Interviewer: How does an antibody grip a site where greasy side chains lie among acidic ones, next to loops with exposed backbone? The target is a BON domain-containing protein from Chitinophagaceae, and the binder is an antibody Fv.

The target sequence is: MSSSDFDKHSEELQEKVRLSREAFEIATQLGMKLRTRFQIADLNVAATIQQELVITGRIKSETEREEIMQFLYTEMPGWHINLNLSSVQE

The starting binder is: VH: QVQLQQSGAELARPGASVKLSCKASGYTFTSGWMQWLKQRPGQGLEWIGAIYPGNGDTKFTQKFKDKATLTADKSSTTAYMQLSSLASEDSAVYYCARGYGLRPYLAYWGQGTTLTVSS VL: QAVVTQESALTTSPGETVTLTCRSSTGAVTDDHYANWVQEKPDHLFTGLIGGTSNRIPGVPARFSGSLIGDKAALIITGAQTEDEAIYFCALAYSGVWVFGGGTKLTVL

Modelled complex:
Amino acid sequence: MSSSDFDKHSEELQEKVRLSREAFEIATQLGMKLRTRFQIADLNVAATIQQELVITGRIKSETEREEIMQFLYTEMPGWHINLNLSSVQE
Amino acid sequence: QVQLQQSGAELARPGASVKLSCKASGYTFTSGWMQWLKQRPGQGLEWIGAIYPGNGDTKFTQKFKDKATLTADKSSTTAYMQLSSLASEDSAVYYCARGYGLRPYLAYWGQGTTLTVSS
Amino acid sequence: QAVVTQESALTTSPGETVTLTCRSSTGAVTDDHYANWVQEKPDHLFTGLIGGTSNRIPGVPARFSGSLIGDKAALIITGAQTEDEAIYFCALAYSGVWVFGGGTKLTVL
């Protein structure tokens, strides 16, 4: 590996670290908005550097799932959303 | 570096359809939304909609939902917008655009495609 | 339906600081509007400058900055250059859709 190849490879790794930190911050902020607006048990929000969101948790009804998806669609332009919510029955 | 190369100028008659293209390079085509915008002469910009090339998902403003169809070809890294039932108000310059990082920015733009609809 | 309003034209001189503003008809502009600033130069050359209120796009000169000032988004050019003569659009996000202002023609004399 030449010196030039090493420097380029190091810059690519640094960019991935920066994007991963950005993804973490985005997921954290979104998680806070979701907790404020909805009742989701065991909520987990993960975001990737490919602009994919994975959201898991438990909700009381499928009506809430539709409301959450509409909220995510409006709040996260340019993201692909994987919403994995299950219903809790009483 | 992100580059978006759009197809050349189009001349069409009312009632026809046209398909515009935007060839992307310098990023992973399937891992981000491609956005489309319209600018009429002497007027502001309008956002038309976007496509996620990884799975083909689309979204549109209500105004363009029945006017525009968005598709993408992963193998050529090219996004397409088809405009149907053309009318004089469809005469405009059309742009494709892409974000920077993970934020929903209008960072990188194609050079625009001019569409003229004349009777 | 939201309307985004910008100054139609501004004139400045090389070396001066000029501020362009972006107002929302729905109320105060906040970080949740993701304010973007885009420069248009002759022959439809569009370049993104600022996204998410204050985040400079890579390669954009440091003299360009963005912020919220009062109830508006602002693009600030500190030490304007003759090559900054252009049309500047702001865009605000509403429910996942971008709405553009009419653009500000900046003249640098």
């Amino acid at each position: 590996m030449s010196s030039s190849d090493f420097d380029k490879h190091s810059e690519e790794l640094q960019e991935k670290v920066r994007l991963s930190r950005e993804a973490f911050e985005i997921a954290t902020q979104l998680g806070m908005k979701l907790r404020t607006r909805f009742q989701i048990a065991d909520l987990n929000v993960a975001a990737t550097i490919q602009q994919e969101l994975v959201i898991t948790g438990r909700i009381k009804s499928e009506t809430e799932r539709e409301e959450i998806m509409q909220f995510l669609y409006t709040e996260m332009p340019g993201w692909h959303i994987n919403l994995n919510l299950s219903s809790v029955q009483e | 570096q992100v580059q978006l190369q759009q197809s050349g100028a189009e001349l069409a008659r009312p009632g026809a359809s046209v398909k515009l293209s935007c060839k992307a390079s310098g990023y992973t085509f399937t891992s981000g939304w491609m956005q489309w915008l319209k600018q009429r002469p002497g007027q502001g910009l309008e956002w038309i909609g976007a496509i996620y090339p990884g799975n083909g998902d689309t979204k549109f403003t209500q105004k363009f939902k029945d006017k525009a169809t968005l598709t993408a070809d992963k193998s050529s890294t090219t996004a397409y917008m088809q405009l149907s039932s053309l009318a004089s108000e469809d005469s405009a310059v059309y742009y494709c655009a892409r974000g920077y990082g993970l934020r929903p920015y209008l960072a990188y733009w194609g050079q625009g495609t001019t569409l003229t609809v004349s009777s | 339906q939201a309307v985004v309003t910008q100054e139609s034209a501004l004139t400045t001189s090389p070396g001066e600081t000029v501020t362009l503003t972006c107002r929302s008809s729905t109320g105060a502009v906040t970080d949740d509007h993701y304010a973007n600033w885009v420069q248009e130069k002759p022959d439809h050359l569009f370049t993104g400058l600022i996204g998410g209120t204050s985040n400079r796009i890579p390669g954009v000169p440091a003299r360009f900055s963005g912020s919220l000032i009062g109830d508006k988004a602002a693009l600030i050019i500190t030490g304007a250059q003759t090559e900054d003569e252009a049309i500047y659009f702001c865009a605000l996000a509403y429910s996942g859709v971008w709405v553009f202002g009419g653009g500000t023609k900046l003249t640098v004399l």

Designer: It has to bury the greasy parts while giving the polar groups partners. Every structure and binding outcome here is a prediction, with nothing measured. H: and L: mark the binder's heavy and light chains, each numbered sequentially, and residues without a prefix are the target's.

Interviewer: Suppose the first candidate has tyrosine in place of H:Trp33, serine in place of L:Ala93 and methionine in place of L:Ser95. What happens to binding?

Designer: It likely improves, and this becomes the working design. In CDR-H1, H:Tyr33 gives up tryptophan's hydrogen bond to the Gly78 backbone but extends its packing from Gly78 and Trp79 to His80. In CDR-L3, L:Met95 lies against Gln70 and Tyr73, where serine only brushed Thr74, and L:Ser93 grazes Pro77. H:Gly32 also gains a backbone hydrogen bond with Gln50. Broader packing may help, though no single change can take the credit.

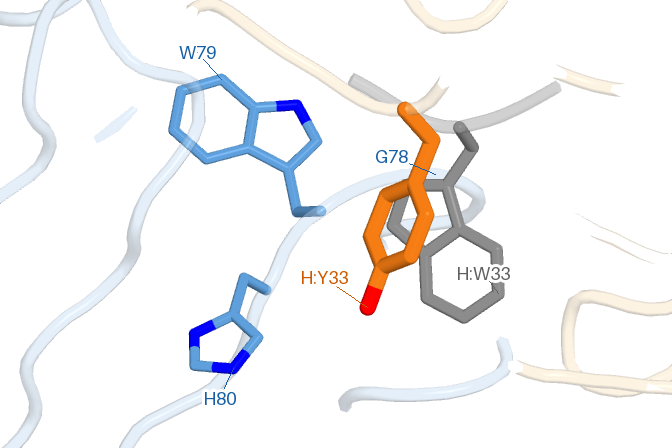
Tyrosine in place of H:Trp33 beside Gly78, Trp79 and His80, with the old side chain gray, the new one orange and target residues blue. Dashes in these pictures mark polar contacts in a single prediction; the text follows the consensus of the predictions, so the two can differ.

Interviewer: Tell me what arginine in place of H:Leu102 does to affinity.

Designer: It lowers predicted affinity sharply, so leucine stays. This CDR-H3 residue nestles among Leu19, Ala23, Ile26, Ile49 and Trp79, while its backbone bonds to Glu22, Gln51 and Trp79. The variant has no reliable pose. A long, charged side chain presumably fits poorly in so greasy a pocket.

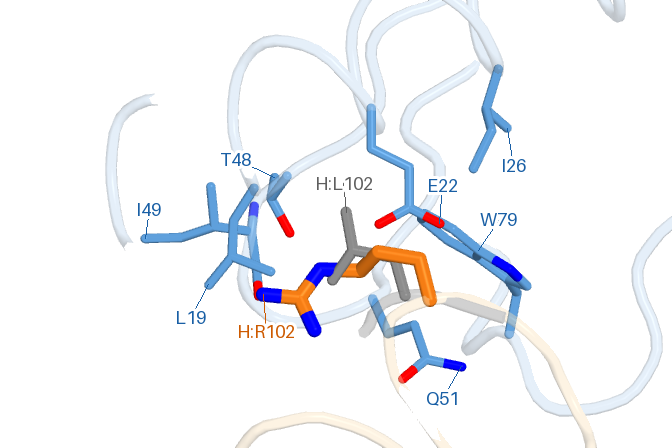
Arginine in place of H:Leu102, with Leu19, Glu22, Ile26, Ile49 and Trp79.

Interviewer: What affinity change is expected with histidine in place of H:Gly32, asparagine in place of H:Asp57 and methionine in place of H:Arg103?

Designer: A large decrease, and none is kept. In the working design, H:Gly32 bonds through its backbone to Gln50 and Gln51, H:Asp57 in CDR-H2 hydrogen-bonds to His80, and H:Arg103 in CDR-H3 forms a salt bridge with Glu22. Crowding or lost charge could be responsible, but the new pose is too uncertain to say.

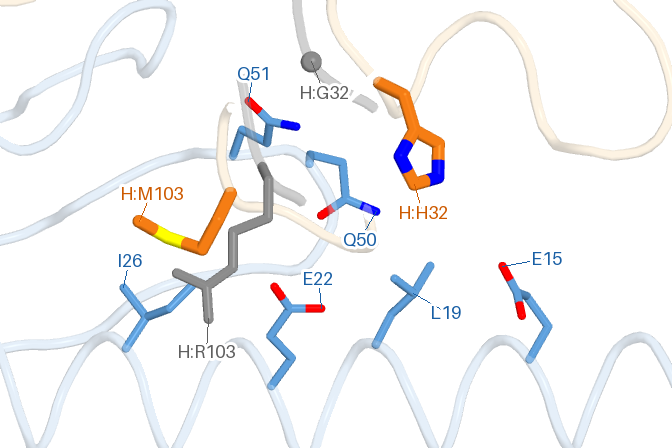
Methionine in place of H:Arg103 and histidine in place of H:Gly32, with Glu22, Ile26, Gln50 and Gln51.

Interviewer: Suppose we introduce asparagine in place of H:Tyr33, serine in place of H:Tyr52 and arginine in place of L:Tyr34?

Designer: Probably little change in binding, so the working design stands. H:Asn33 loses most of the ring's packing. In CDR-H2, H:Ser52 bonds to the backbone of Gly78 instead of Gln50. In CDR-L1, L:Arg34 trades packing on Glu75 and Pro77 for a salt bridge with Glu75, though it sits near the like-charged Lys33. H:Thr28 gains bonds to Glu15, and the gains and losses seem to cancel.

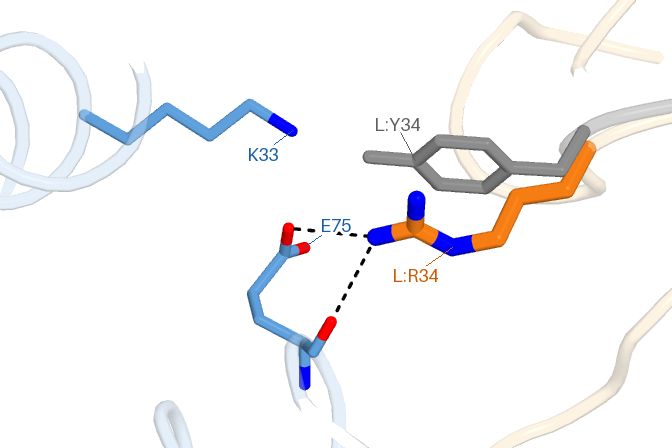
Arginine in place of L:Tyr34 near Lys33 and Glu75, with the old binder laid onto the new pose.

Interviewer: Tell me the effect of glutamate in place of H:Gly32.

Designer: Predicted affinity falls steeply, with no trustworthy pose, so glycine stays. Having no side chain probably lets CDR-H1 come close enough to bond with Gln50 and Gln51, or adopt a shape that larger residues resist.

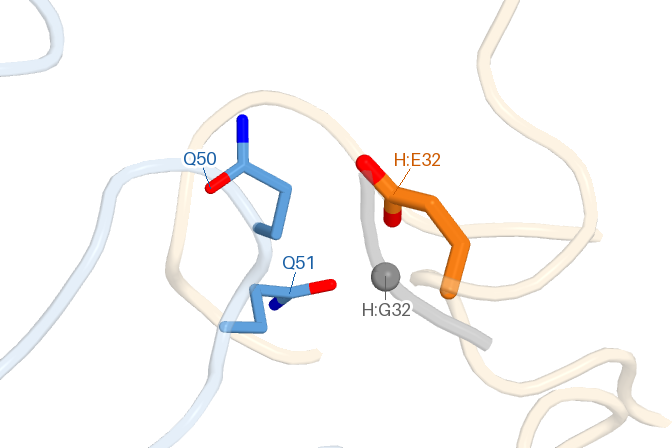
Glutamate in place of H:Gly32, with Gln50 and Gln51.

Interviewer: What do you expect from isoleucine in place of H:Asp57, asparagine in place of L:Tyr34 and threonine in place of L:Ser93?

Designer: A decrease in affinity, so these are dropped. H:Ile57 rests on Gly78 and cannot replace aspartate's hydrogen bond to His80. L:Asn34 loses tyrosine's hold on Glu75 and Pro77, and L:Thr93 makes no lasting contact. H:Tyr33 also slips off Trp79 and His80. A new salt bridge from L:Asp32 to Arg37 apparently cannot compensate.

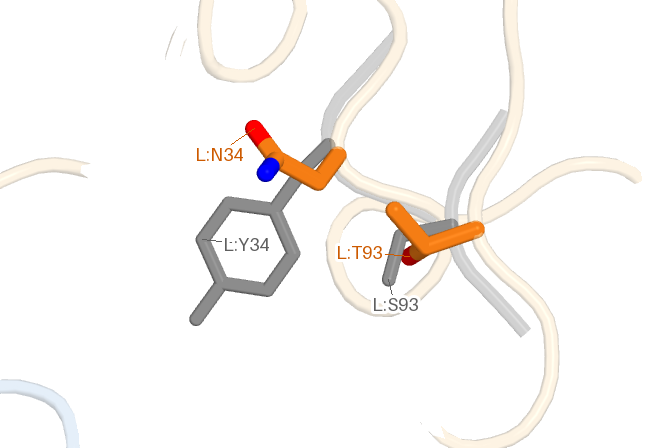
Asparagine in place of L:Tyr34 and threonine in place of L:Ser93, with the old binder laid onto the new pose and no target residue close enough to draw.

Interviewer: Suppose the candidate carries glutamine in place of H:Thr30, asparagine in place of H:Pro104 and methionine in place of L:Trp98?

Designer: Binding probably weakens greatly, and we keep none of them. H:Pro104 packs against Pro77, which L:Trp98 skims, while H:Thr30 just reaches Gln50. No dependable pose emerges. Losing proline's rigidity in CDR-H3 or tryptophan's bulk in CDR-L3 might unsettle the loops, but the effects cannot be separated.

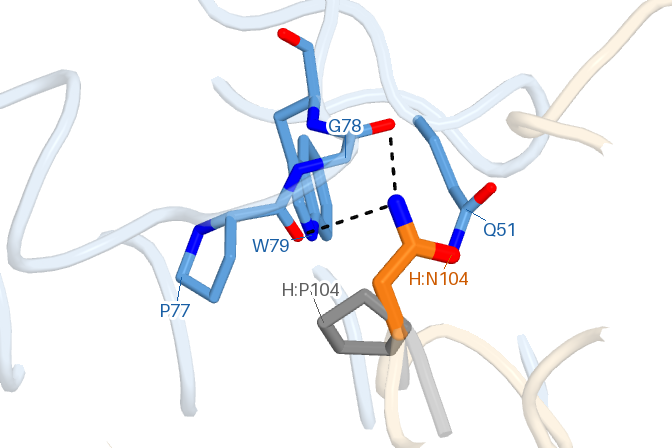
Asparagine in place of H:Pro104, with Gln51, Pro77, Gly78 and Trp79.

Interviewer: Tell me what aspartate in place of H:Tyr33, phenylalanine in place of H:Tyr52 and tryptophan in place of L:Tyr34 do together.

Designer: They leave predicted affinity about unchanged and are not carried forward. H:Asp33 loses the packing on Gly78 and Trp79, but H:Phe52 moves from Gln50 and His80 to cover them. L:Trp34 still packs on Glu75 and Pro77, now bonding to the Thr74 backbone. H:Thr28 gains bonds to Glu15 as H:Gly32 loses its bond to Gln50. One ring seems to stand in for another.

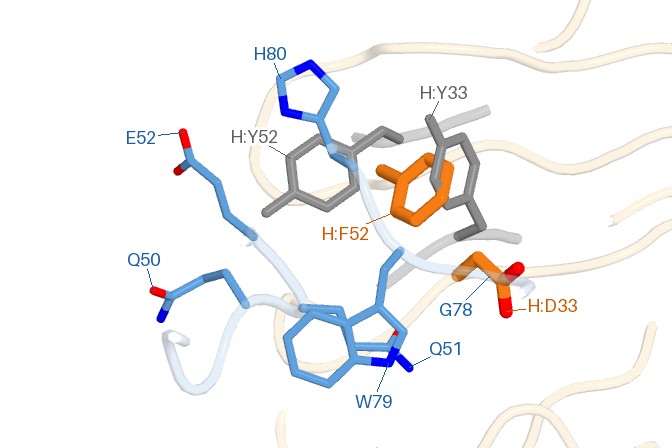
Phenylalanine in place of H:Tyr52 and aspartate in place of H:Tyr33, with Gln50, Gln51, Gly78, Trp79 and His80.

Interviewer: What is the expected change with tyrosine in place of H:Gly32, serine in place of H:Tyr52 and aspartate in place of L:Ser93?

Designer: A large drop in affinity and no credible pose, so the working design stays. The changes disturb residues that bond to Gln50 and put a charge near Pro77. H:Ser52 is tolerated in an earlier combination, whereas replacing H:Gly32 is costly even alone, so I suspect the glycine's loss without clearing the others.

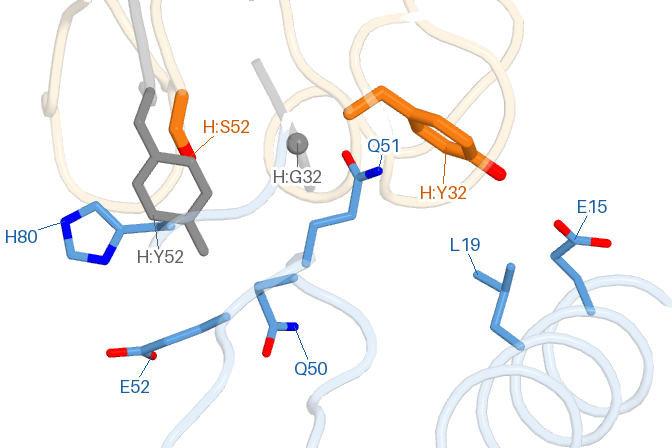
Serine in place of H:Tyr52 and tyrosine in place of H:Gly32 near Gln50, Gln51 and His80, with the variant laid onto the earlier design's pose.

Interviewer: Suppose we put glycine in place of L:Ser93?

Designer: Binding probably becomes much weaker, so serine stays. It only grazes Pro77, yet without it the pose is uncertain. The contacts don't explain this, though glycine may make CDR-L3 too flexible.

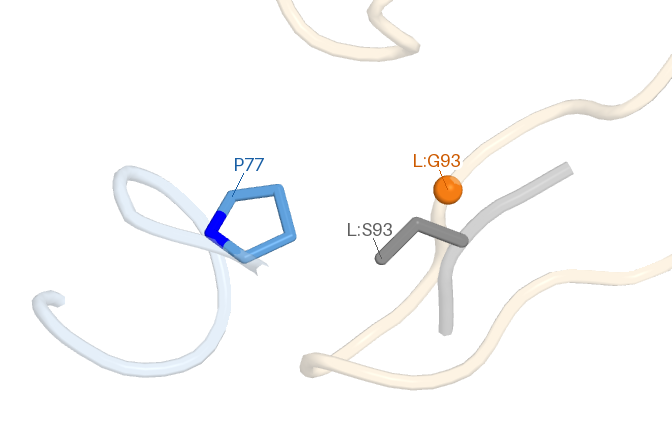
Glycine in place of L:Ser93, with Pro77.

Interviewer: Tell me what lysine in place of L:Ser93 does.

Designer: It lowers predicted affinity, though less than glycine does, and is also set aside. Again there is no reliable pose. Taken together, the variants suggest that this position needs a small side chain to support the loop and has little room for more.

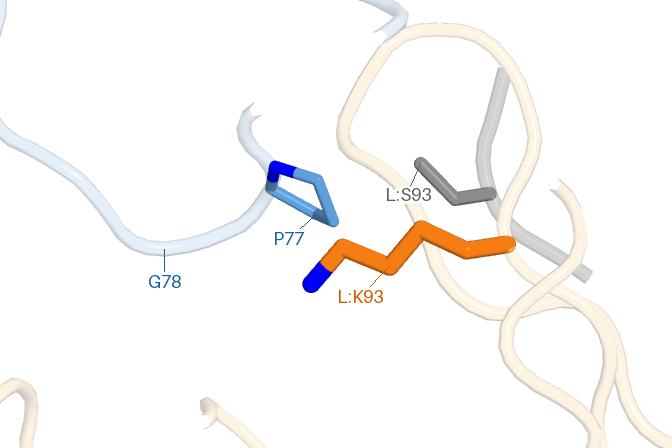
Lysine in place of L:Ser93, with Pro77 and Gly78.

Interviewer: What affinity change is expected for phenylalanine in place of H:Tyr52 alone?

Designer: A decrease, so tyrosine remains. Phenylalanine still packs on Gln50, but exchanges His80 for Glu52 and loses the hydrogen bond to the Gln50 backbone. The hydroxyl probably anchors the ring. In the earlier combination, phenylalanine sits elsewhere and its companion changes may offset the loss.

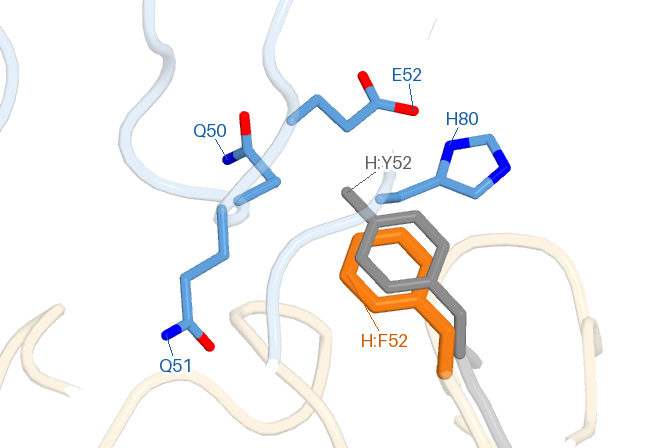
Phenylalanine in place of H:Tyr52, with Gln50, Glu52 and His80.

Interviewer: Suppose we introduce tyrosine in place of H:Gly101?

Designer: Binding likely improves, and tyrosine joins the working design. This CDR-H3 glycine only skims Leu19, Glu22 and Gln51, whereas the ring packs against Leu19. It plausibly buries more of the helix's greasy face, right beside H:Leu102.

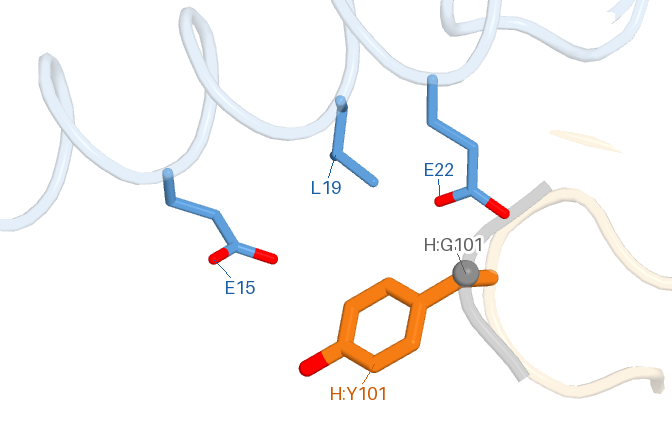
Tyrosine in place of H:Gly101, with Glu15, Leu19 and Glu22.

Interviewer: Tell me what leucine in place of L:Val97 does to affinity.

Designer: It raises predicted affinity and is carried forward. Neither residue steadily touches the target, so contacts offer no explanation. An indirect effect on the shape of CDR-L3 is possible.

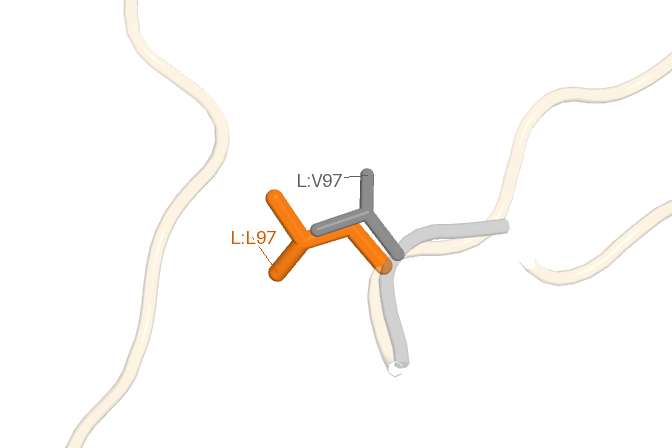
Leucine in place of L:Val97, with no target residue close enough to draw.

Interviewer: What do you expect with isoleucine in place of H:Thr28, threonine in place of H:Pro53 and isoleucine in place of H:Asn55?

Designer: An increase in affinity, and all three enter the working design. In CDR-H1, H:Ile28 packs against Ile49, where threonine had no lasting contact, and H:Ser31 gains a hydrogen bond to the Ile49 backbone. In CDR-H2, position 53 stays off the target, and H:Ile55 gives up asparagine's bond to His80. A closer fit around Ile49 may outweigh that loss, but no change is isolated.

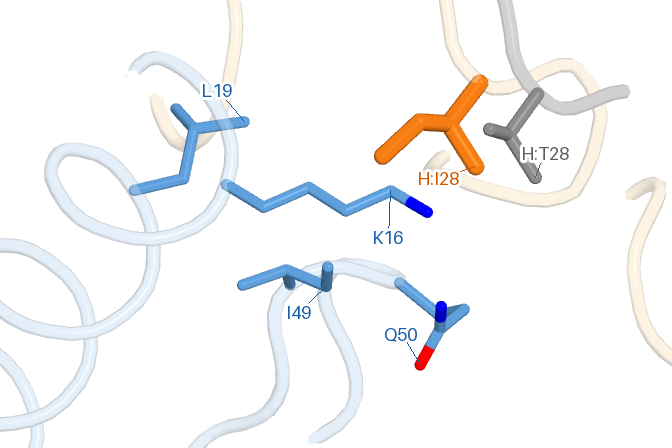
Isoleucine in place of H:Thr28, with Lys16, Leu19, Ile49 and Gln50.

Interviewer: Suppose the candidate has tryptophan in place of H:Tyr52, tyrosine in place of H:Arg103 and lysine in place of H:Pro104?

Designer: Binding probably weakens greatly, and the working design stands. H:Trp52 still packs but loses the bond to the Gln50 backbone. H:Tyr103 replaces the Glu22 salt bridge with a hydrogen bond, and H:Lys104 leaves Pro77 to pair with Glu15. H:Leu102 also loses its contact with Ala23 and its bond to Gln51, suggesting that CDR-H3 sits less snugly.

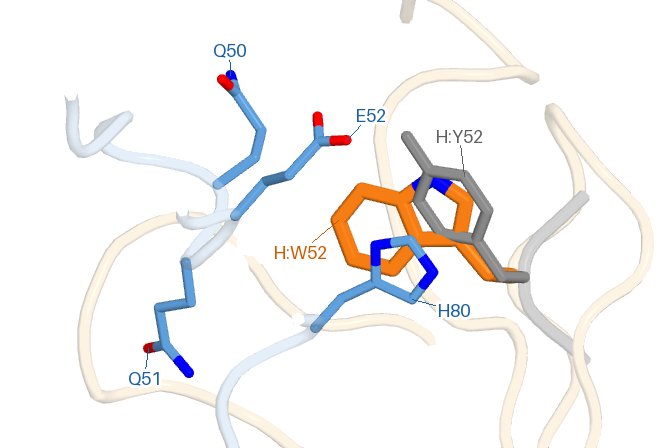
Tryptophan in place of H:Tyr52 near Gln50, Glu52 and His80, with the old binder laid onto the new pose.

Interviewer: Tell me the effect of threonine in place of H:Tyr52, isoleucine in place of H:Tyr101 and leucine in place of L:Met95.

Designer: They lower predicted affinity sharply and are not kept. H:Thr52 only brushes Gln50, H:Ile101 only brushes Leu19, and L:Leu95 shifts from Gln70 and Tyr73 to Thr74. H:Ser31 and H:Gly32 lose their bonds to the Ile49 and Gln50 backbone, although H:Ile28 gains some packing. The shorter side chains seem to lack the reach, but the blame cannot be divided.

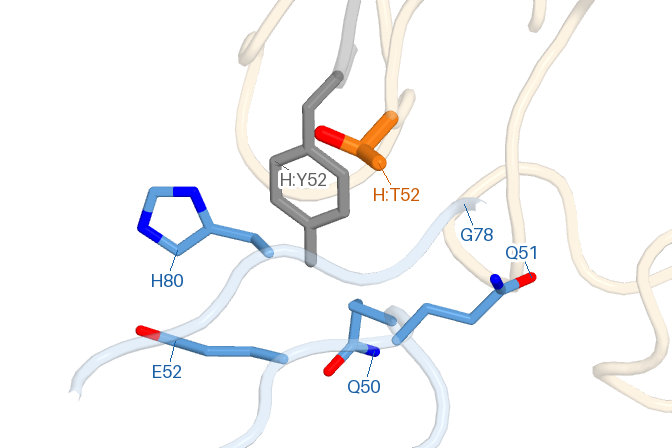
Threonine in place of H:Tyr52, with Gln50, Gly78 and His80.

Interviewer: Which design comes out best overall?

Designer: The working design, which carries H:Ile28, H:Tyr33, H:Thr53, H:Ile55, H:Tyr101, L:Ser93, L:Met95 and L:Leu97. It is predicted to bind far better than the start, with a confidently modelled interface.

Its sequence is: VH: QVQLQQSGAELARPGASVKLSCKASGYIFTSGYMQWLKQRPGQGLEWIGAIYTGIGDTKFTQKFKDKATLTADKSSTTAYMQLSSLASEDSAVYYCARGYYLRPYLAYWGQGTTLTVSS VL: QAVVTQESALTTSPGETVTLTCRSSTGAVTDDHYANWVQEKPDHLFTGLIGGTSNRIPGVPARFSGSLIGDKAALIITGAQTEDEAIYFCALSYMGLWVFGGGTKLTVL

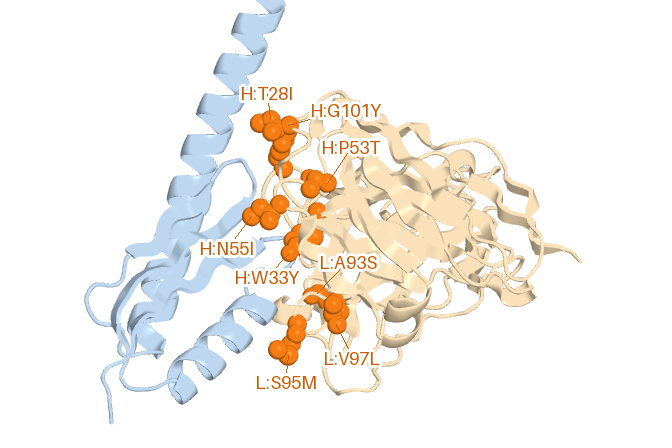
The whole final complex, with the target pale blue, the binder pale orange and side chains that differ from the start as orange spheres.

Interviewer: So what does this target want from a binder?

Designer: The predictions favor leucine at H:102 in the greasy pocket, with tyrosine at H:101 covering Leu19. They favor glycine at H:32 and a hydroxyl-bearing ring at H:52, both bonding to the Gln50 backbone. L:93 does best with a small side chain, and L:97 prefers leucine to valine for reasons that are unclear.

With evidence only from combined changes, they also favor nonpolar reach at H:28 toward Ile49 and at L:95 toward Tyr73, arginine at H:103 for Glu22, proline at H:104 against Pro77, and aspartate at H:57 for His80. Tyrosines at H:33 and L:34 pack well, though other residues can serve when their neighbors change too. Avoid a charge at H:102, a side chain at H:32, glycine or lysine at L:93, and removing the H:Tyr52 hydroxyl on its own.